User: What chemical problem does this site on the bacterial DUF4160 domain-containing protein pose for an 88-residue minibinder?

Target sequence: MPTISMFYGLIIRMFFTDIQQHNLPYLHVEYQGAEAVVSIPDGEIVQGVLPPKKLRMLQAWIVIHEEELMADWSLAVKGEPIFKIEPLR

Starting binder: GKQEKAEKQLERLEKLAERIEKEPDPKEARRLYEEAFELFEEFFDYIDDSDDDGDDEEDKRLIQKIIKFARVLKKFKKIIKKEAEEQD

Predicted complex (target, then binder):
């Protein structure tokens, strides 16, 4: 499960699986051992929870890198290697 | 405190964003964008160093402005990337 970025304690992974049955592009986000699924490009929590401050940091990152995230999603759906994305820091 | 420093950084970001929109020289616009992006990254350092979870009303307002500036930075990132591709 590829990690595409890491910042401020957030670990961002992207992979596509038929089992999840989400109708939207999404990220798997890990923070302090807990997981959340967050939609892209909207940045809304689909499953799990994140502290509000971390969610806002994640949402800002999603806005900045929207084109790269959607391009990676297209690759992931095809089962192709995806690219890492610049962290907030 | 850290909130006062963060608000001053947001004011600097606002001025840089206005200047980037008006800058006719693409090389200078690129330089200004890079400066604004570094300032935005420093802002997250200040916010992350805070011990609270952003449940103070002042912190919530400040954090919500982050998304607004992320959208501004995204806009200029697209412009600068397009210009770099044309030069190559």
């Amino acid at each position: 499960m590829p990690t595409i970025s890491m910042f401020y304690g957030l670990i961002i992974r992207m992979f596509f699986t038929d089992i999840q049955q989400h109708n939207l592009p999404y990220l798997h986000v890990e923070y302090q051992g807990a997981e959340a699924v967050v939609s892209i490009p909207d940045g809304e929590i689909v499953q799990g929870v994140l502290p509000p401050k971390k969610l806002r940091m994640l949402q800002a990152w999603i806005v900045i890198h929207e084109e790269e995230l959607m391009a990676d999603w297209s690759l992931a759906v095809k089962g192709e290697p995806i690219f890492k994305i610049e962290p907030l820091r | 405190g850290k909130q006062e420093k963060a608000e001053k950084q947001l004011e600097r970001l606002e001025k840089l964003a206005e200047r980037i929109e008006k800058e006719p020289d693409p090389k200078e616009a690129r330089r200004l964008y890079e400066e604004a992006f570094e300032l935005f990254e420093e802002f997250f350092d200040y916010i992350d160093d805070s011990d609270d979870d952003g449940d103070d009303e002042e912190d919530k307002r400040l954090i919500q402005k982050i998304i607004k500036f992320a959208r501004v930075l995204k806009k200029f990132k697209k412009i600068i990337k397009k210009e770099a591709e044309e030069q190559d």

Expert: The site mixes greasy and charged surface. The target's M57, A60, V63 and I64 form a hydrophobic helical face, with Y8 and L88 on nearby loops. Basic K53, K54 and R89 lie toward one end, acidic E66, E67 and E68 toward the other. A binder must cover the nonpolar surface without stranding those charges, and this one approaches with its second and third helices. All structures and binding effects here are computed, not measured in a laboratory. Each round changes the reference, the best binder so far.

User: Is the binder predicted to be worse after D53->S, I63->Y and A70->V?

Expert: Yes, worse, and it has no reliable pose. In the reference, loop residue D53 only grazes the target, while on helix 3, I63 rests against target K53 and R56, and A70 against A60, V63 and I64. Larger side chains may crowd these spots, but no change is tested alone.

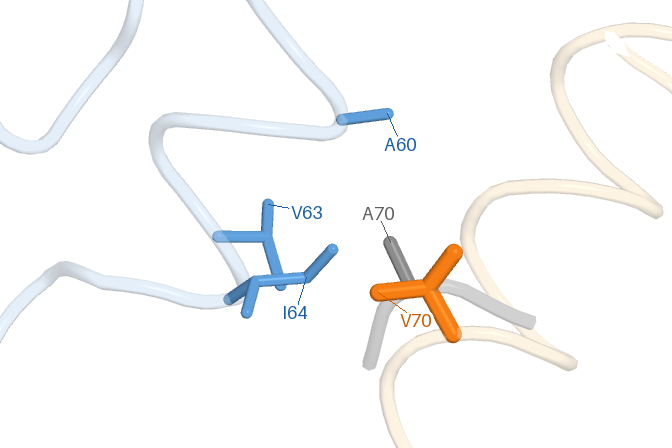
A70->V beside target A60, V63 and I64, with the old side chain gray, the new one orange and target residues blue. In every panel, a dashed line is a polar contact in that particular model; the description keeps to bonds found in a majority of the models.

User: Any binding benefit from S50->D and K74->W?

Expert: None, the pair is a predicted liability. The binder's K74 lies on target V63 and forms a salt bridge with E66, which tryptophan cannot do. S50, in a loop, merely brushes target K53. The variant's placement is uncertain, so blaming the missing charge is an inference.

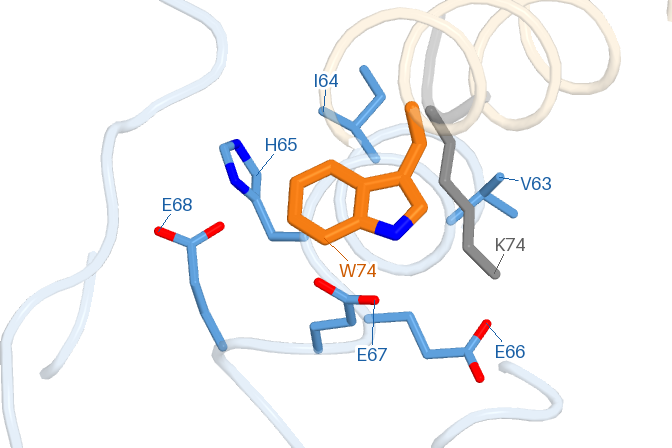
K74->W overlaid on the earlier pose, near target V63 and E66.

User: Would I67->D improve on the reference?

Expert: No, it is a predicted step backward, with no dependable pose. The binder's I67 covers target Q59 and A60. Aspartate there would probably have to shed water without finding a compensating partner.

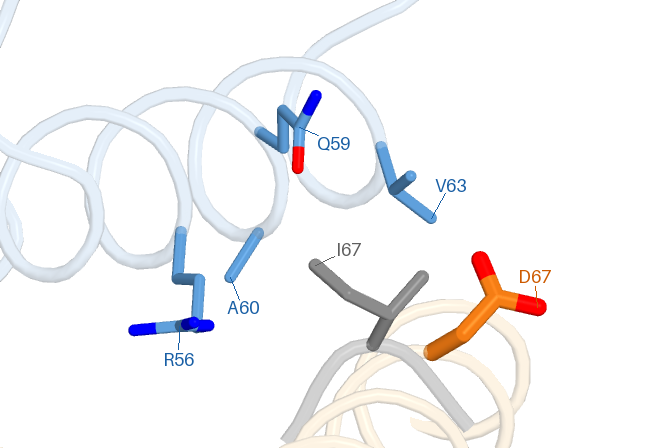
I67->D beside target R56, Q59, A60 and V63.

User: Does F44->L make a worse binder?

Expert: No, it is predicted to bind better and becomes the reference. On helix 2, phenylalanine touches target Y8, M57, A60 and L88, while leucine keeps Y8 and L88. Elsewhere, binder L73 reaches target I64, K77 hydrogen-bonds to that residue's backbone, and K81 pairs with E67. The smaller side chain may let helix 3 settle more snugly.

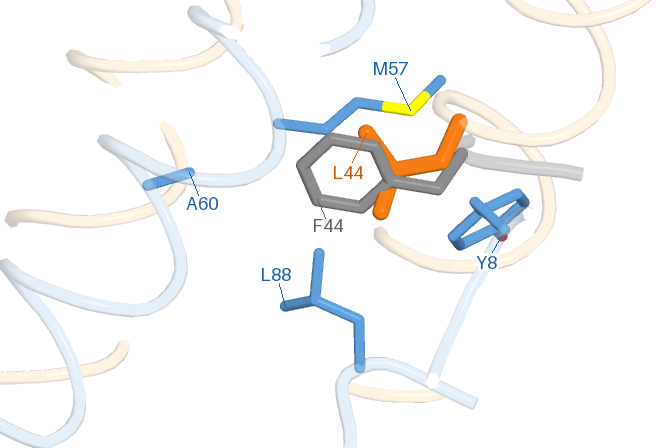
F44->L among target Y8, M57, A60 and L88.

User: Is anything gained from I63->V, R71->L and K77->H?

Expert: No, the predicted loss is large. The binder's K77 gives up its links to target I64 and E68, with histidine meeting H65 and E86 instead. V63 loses the isoleucine's hold on target K53 and R56, though L71 leans on the target's V63. The pose shifts, pulling binder L44 and D45 away from their contacts with target Y8.

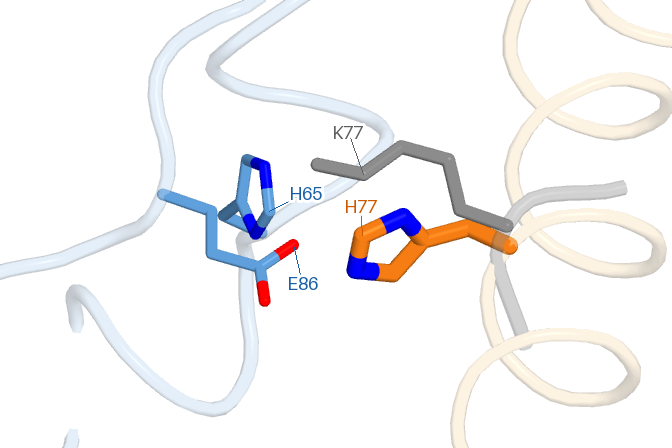
K77->H near target H65 and E86, with the old binder overlaid on the new pose.

User: Is I47->M an improvement?

Expert: No, it is predicted to be roughly equal, so isoleucine stays. Both helix 2 side chains lie against target K53, whose hydrocarbon stem plausibly suits either.

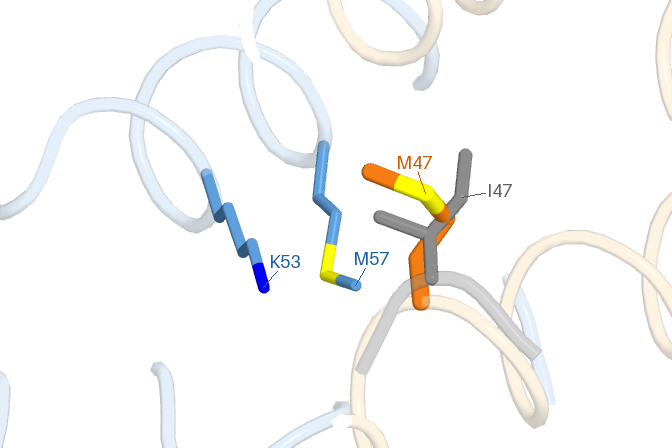
I47->M beside target K53 and M57.

User: Is binding worse after S50->I and I67->V?

Expert: No, it is better in the prediction, and both changes carry forward. Binder residue 50 keeps its backbone hydrogen bond to target K53, and V67 keeps Q59 but leaves A60. Binder D48 gains a backbone bond to K53 and I66 meets target M57, while L73 slips off I64. The benefit may come from this reseating.

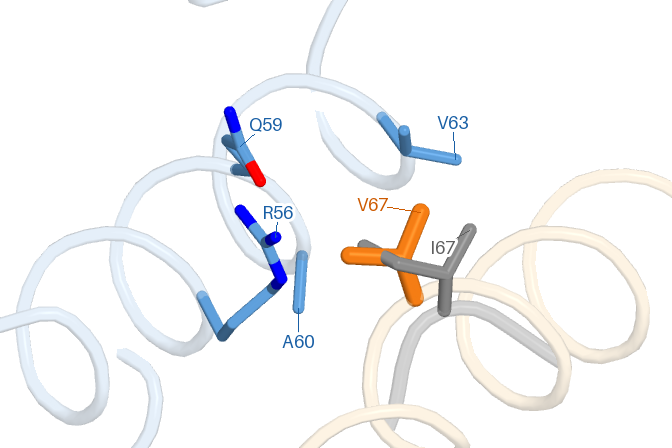
I67->V beside target R56, Q59, A60 and V63.

User: Do F40->V, D45->N and A70->I bring any benefit?

Expert: None, they are a severe predicted liability and leave the pose unresolved. Binder F40 lightly touches target A60, I64 and L88. D45 hydrogen-bonds to target Y8 and pairs with R89, a salt bridge asparagine cannot make. Isoleucine adds bulk where A70 already meets the target helix. Any of these could contribute.

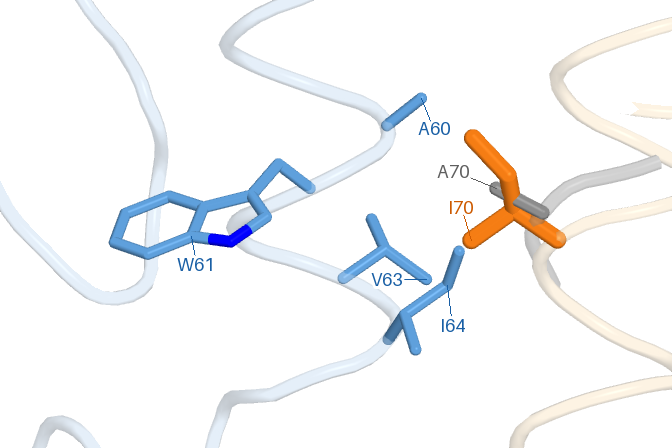
A70->I overlaid on the earlier pose, near target A60, V63 and I64.

User: Would I47->W, K74->E and K81->R be a step forward?

Expert: No, a long step backward by prediction, with no trustworthy placement. Tryptophan may be too large where I47 fits against target K53 and M57. Glutamate at 74 would replace attraction to target E66 with repulsion. Arginine keeps the charge that K81 offers target E67, so it seems the least likely culprit.

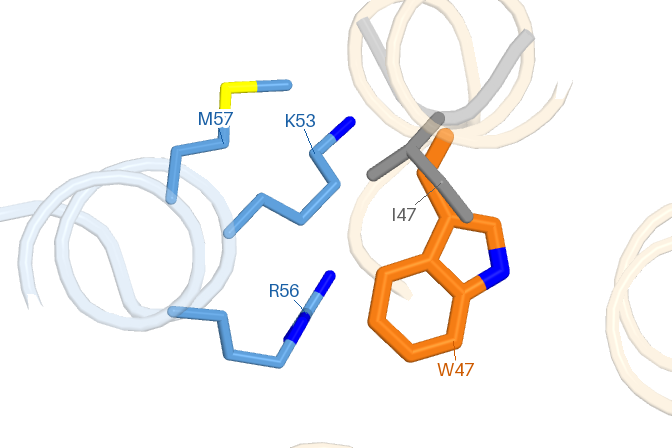
I47->W beside target K53, R56 and M57.

User: Is the binder worse with E41->I, V67->I and K78->R?

Expert: No, it is expected to bind about the same, and the reference stands. I41 gives up a salt bridge to target R89 but lies against L88 and R89. I67 reaches target R56 and A60 as well as Q59, and R78 finds no lasting partner. Extra packing may offset the lost charge pair.

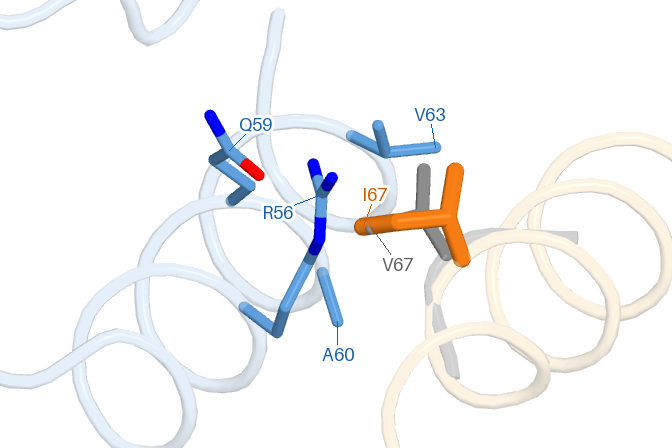
V67->I beside target R56, Q59, A60 and V63.

User: Any advantage in I47->V, R71->N and K77->M?

Expert: None, predicted binding suffers. V47 keeps target K53 but loses M57, and N71 scarcely reaches target V63. M77 rests on target I64 but cannot reproduce lysine's hydrogen bonds to I64 and H65 or its salt bridge with E68. That polar loss is a plausible cause, though it is not isolated.

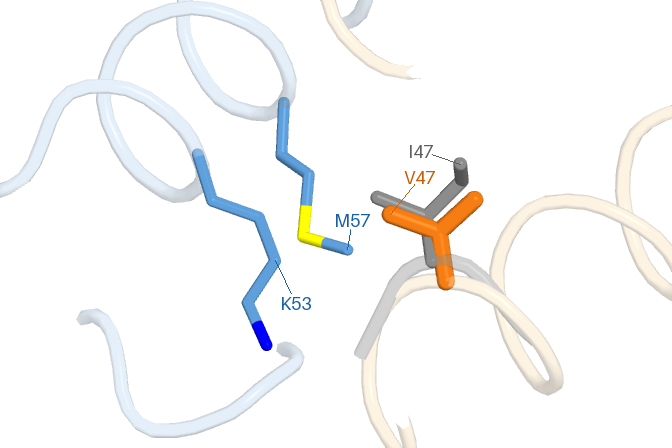
I47->V beside target K53 and M57.

User: Do L44->I and D48->F improve on the reference?

Expert: No, they are a predicted setback. I44 keeps target Y8 but loses L88. F48 still covers target Y8 and M57, but the salt bridge to K54 and backbone bond to K53 disappear. Leucine's shape, a polar group at 48, or both may matter.

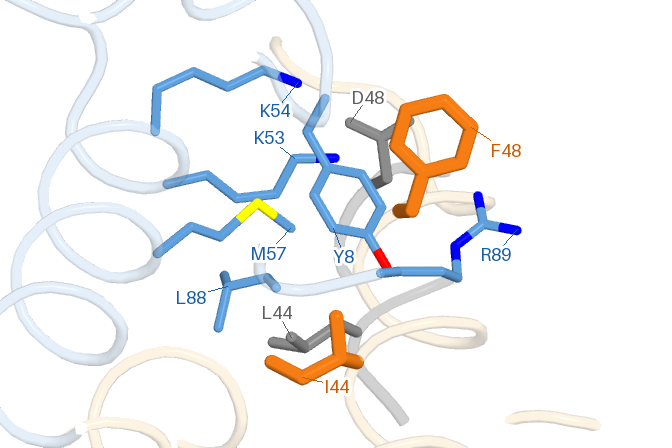
L44->I and D48->F among target Y8, K53, K54, M57 and L88.

User: Do D59->Y, A70->G and I79->R weaken binding?

Expert: No, predicted binding improves, and all three join the reference. Y59 just grazes target K53, and R79 has no stable target contact. G70 touches target A60, V63 and I64 more lightly than alanine, while binder L73 regains I64. Removing a methyl may ease the fit between helices, consistent with the rounds that enlarge position 70, but glycine cannot take sole credit.

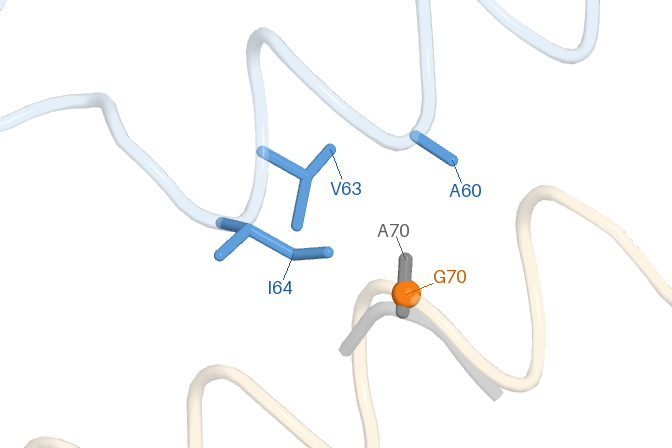
A70->G facing target A60, V63 and I64.

User: Is there a benefit from E41->K, D45->L and K77->R?

Expert: No benefit and no harm is predicted, so none is kept. K41 preserves the contacts with target Y8, L88 and R89. L45 loses the R89 salt bridge but bonds to Y8 through its backbone, while binder F37 and F40 gain packing on L88. R77 reproduces lysine's links to target I64, H65 and E68. The bridge from 45 therefore looks dispensable in this combination.

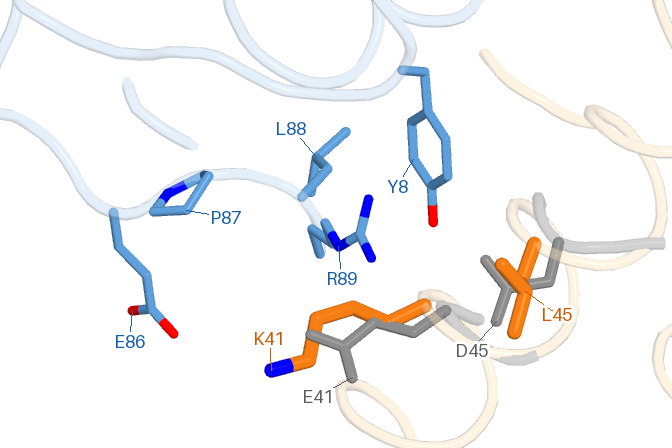
E41->K and D45->L near target Y8, L88 and R89.

User: Are E4->A and D48->N an improvement?

Expert: No, the prediction is roughly level, and the reference holds. Binder position 4, on helix 1, is away from the target. N48 loses target M57 but keeps Y8 and K53, and trades the K54 salt bridge for a hydrogen bond. A neutral polar group seems sufficient here.

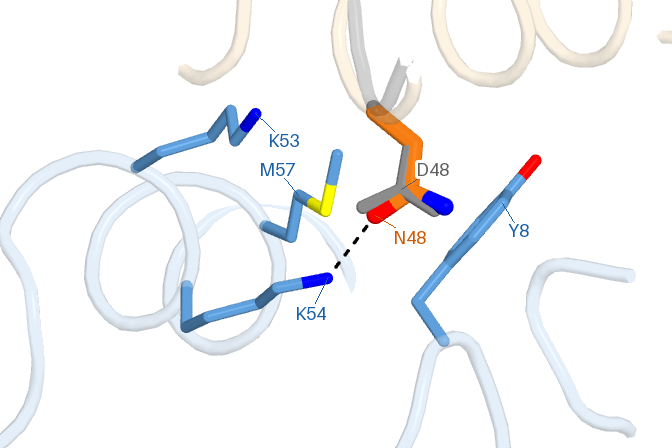
D48->N among target Y8, K53, K54 and M57.

User: Is the binder worse after P24->D, A36->L and G54->E?

Expert: No, it is modelled to bind better, making this the reference. Binder positions 24 and 36 have no consistent target contact, and loop residue E54 only skims target P52. Nearby, binder D52 gains a hydrogen bond to the backbone of target K53. The loop may be better arranged, but the contacts explain little.

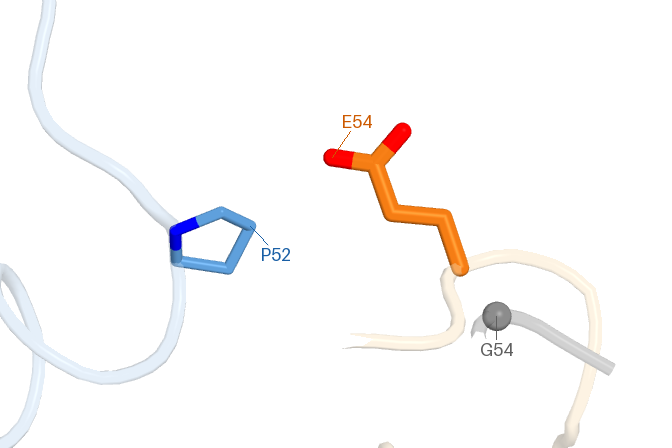
G54->E beside target P52.

User: Any gain from F43->Y, I47->V and D48->N?

Expert: Neither gain nor harm is predicted, so the reference is unchanged. Y43 stays off the target, V47 loses target M57, and N48 again hydrogen-bonds to K54. Binder D52 swaps its bond to the target K53 backbone for a salt bridge with that residue. Since valine is tolerated here, the earlier setback with I47->V more likely comes from position 71 or 77.

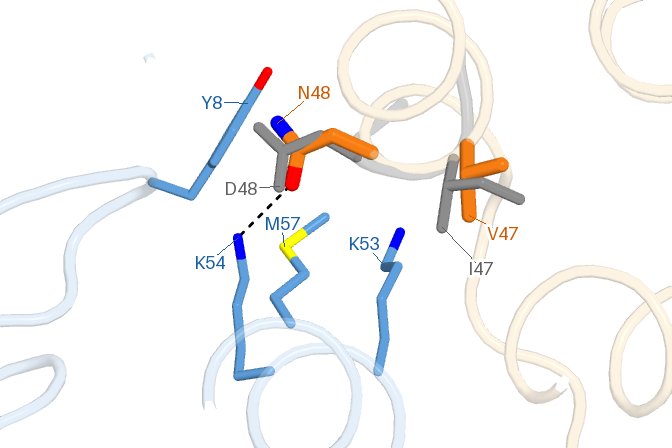
I47->V and D48->N near target Y8, K53, K54 and M57.

User: Would D52->N, E54->L and K81->E be an improvement?

Expert: No, predicted binding is far worse. N52 loses aspartate's packing on target P52 and its bond to the K53 backbone. The pose shifts, and binder D51, L54 and Y59 bond to K53 while I47 and D48 lose their bonds to it. E81 loses a faint contact with target E67. Making the loop less acidic beside a basic patch may be responsible.

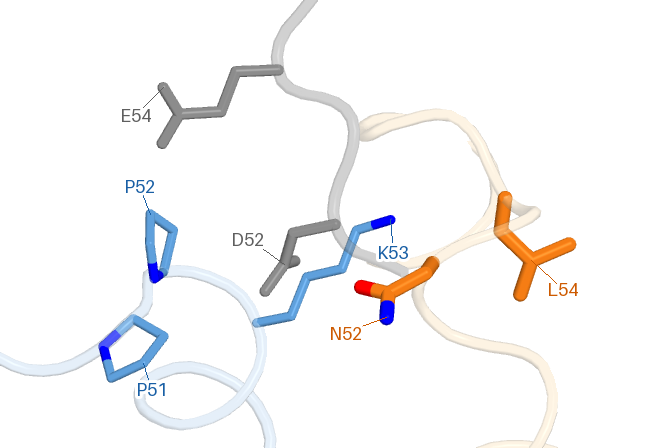
D52->N and E54->L near target P51, P52 and K53.

User: Is the binder worse after F40->A?

Expert: Yes, far worse in the prediction, with no credible pose. Binder F40 only lightly touches target A60, I64 and L88, so its contacts do not explain so large a loss. The ring may support the binder's own helices or fill space at the interface, which would also fit the round containing F40->V.

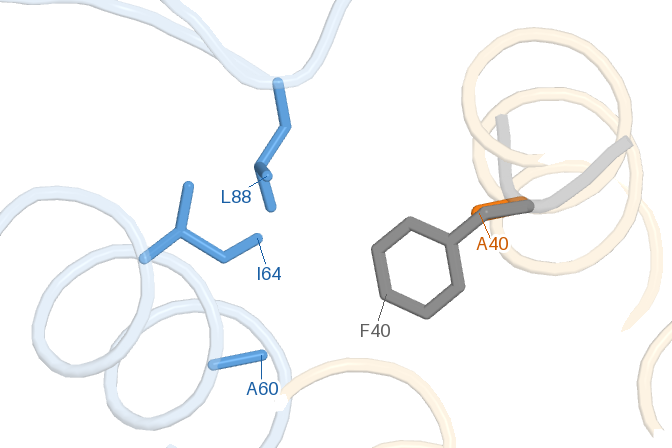
F40->A overlaid on the earlier pose, near target A60, I64 and L88.

User: Which design comes out best overall?

Expert: The one carrying P24->D, A36->L, F44->L, S50->I, G54->E, D59->Y, I67->V, A70->G and I79->R. It is predicted to bind far better than the start, with a confidently modelled interface.

Final binder: GKQEKAEKQLERLEKLAERIEKEDDPKEARRLYEELFELFEEFLDYIDDIDDDEDDEEYKRLIQKIVKFGRVLKKFKKRIKKEAEEQD

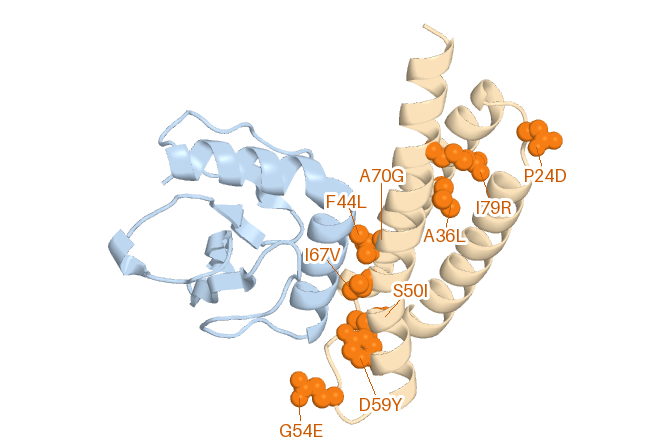
The final complex, with the target pale blue, the binder pale orange and side chains that differ from the start as orange spheres.

User: What does this target want from a binder?

Expert: The predictions favor a closely fitted nonpolar center. On the binder, that means leucine at 44 against target Y8, M57 and L88, a medium hydrophobic residue at 47 against K53, valine or isoleucine at 67, and phenylalanine retained at 40. Binder F37 and L73 cover target I64, while I63 and I66 lie along R56. Position 70 appears to need very little bulk.

Around that center, they favor matching polar groups: aspartate or asparagine at binder 48 for target K54, an acidic loop with D52 beside target K53, lysine at 74 for E66, and lysine or arginine at 77 for E68 and the I64 backbone. The salt bridges to target R89 look more negotiable.

Single changes argue most directly against aspartate at 67 and alanine at 40. Grouped changes suggest, less firmly, avoiding bulk at 70, large aromatics at 47 and 48, and removal of the positive charge at 74 or 77.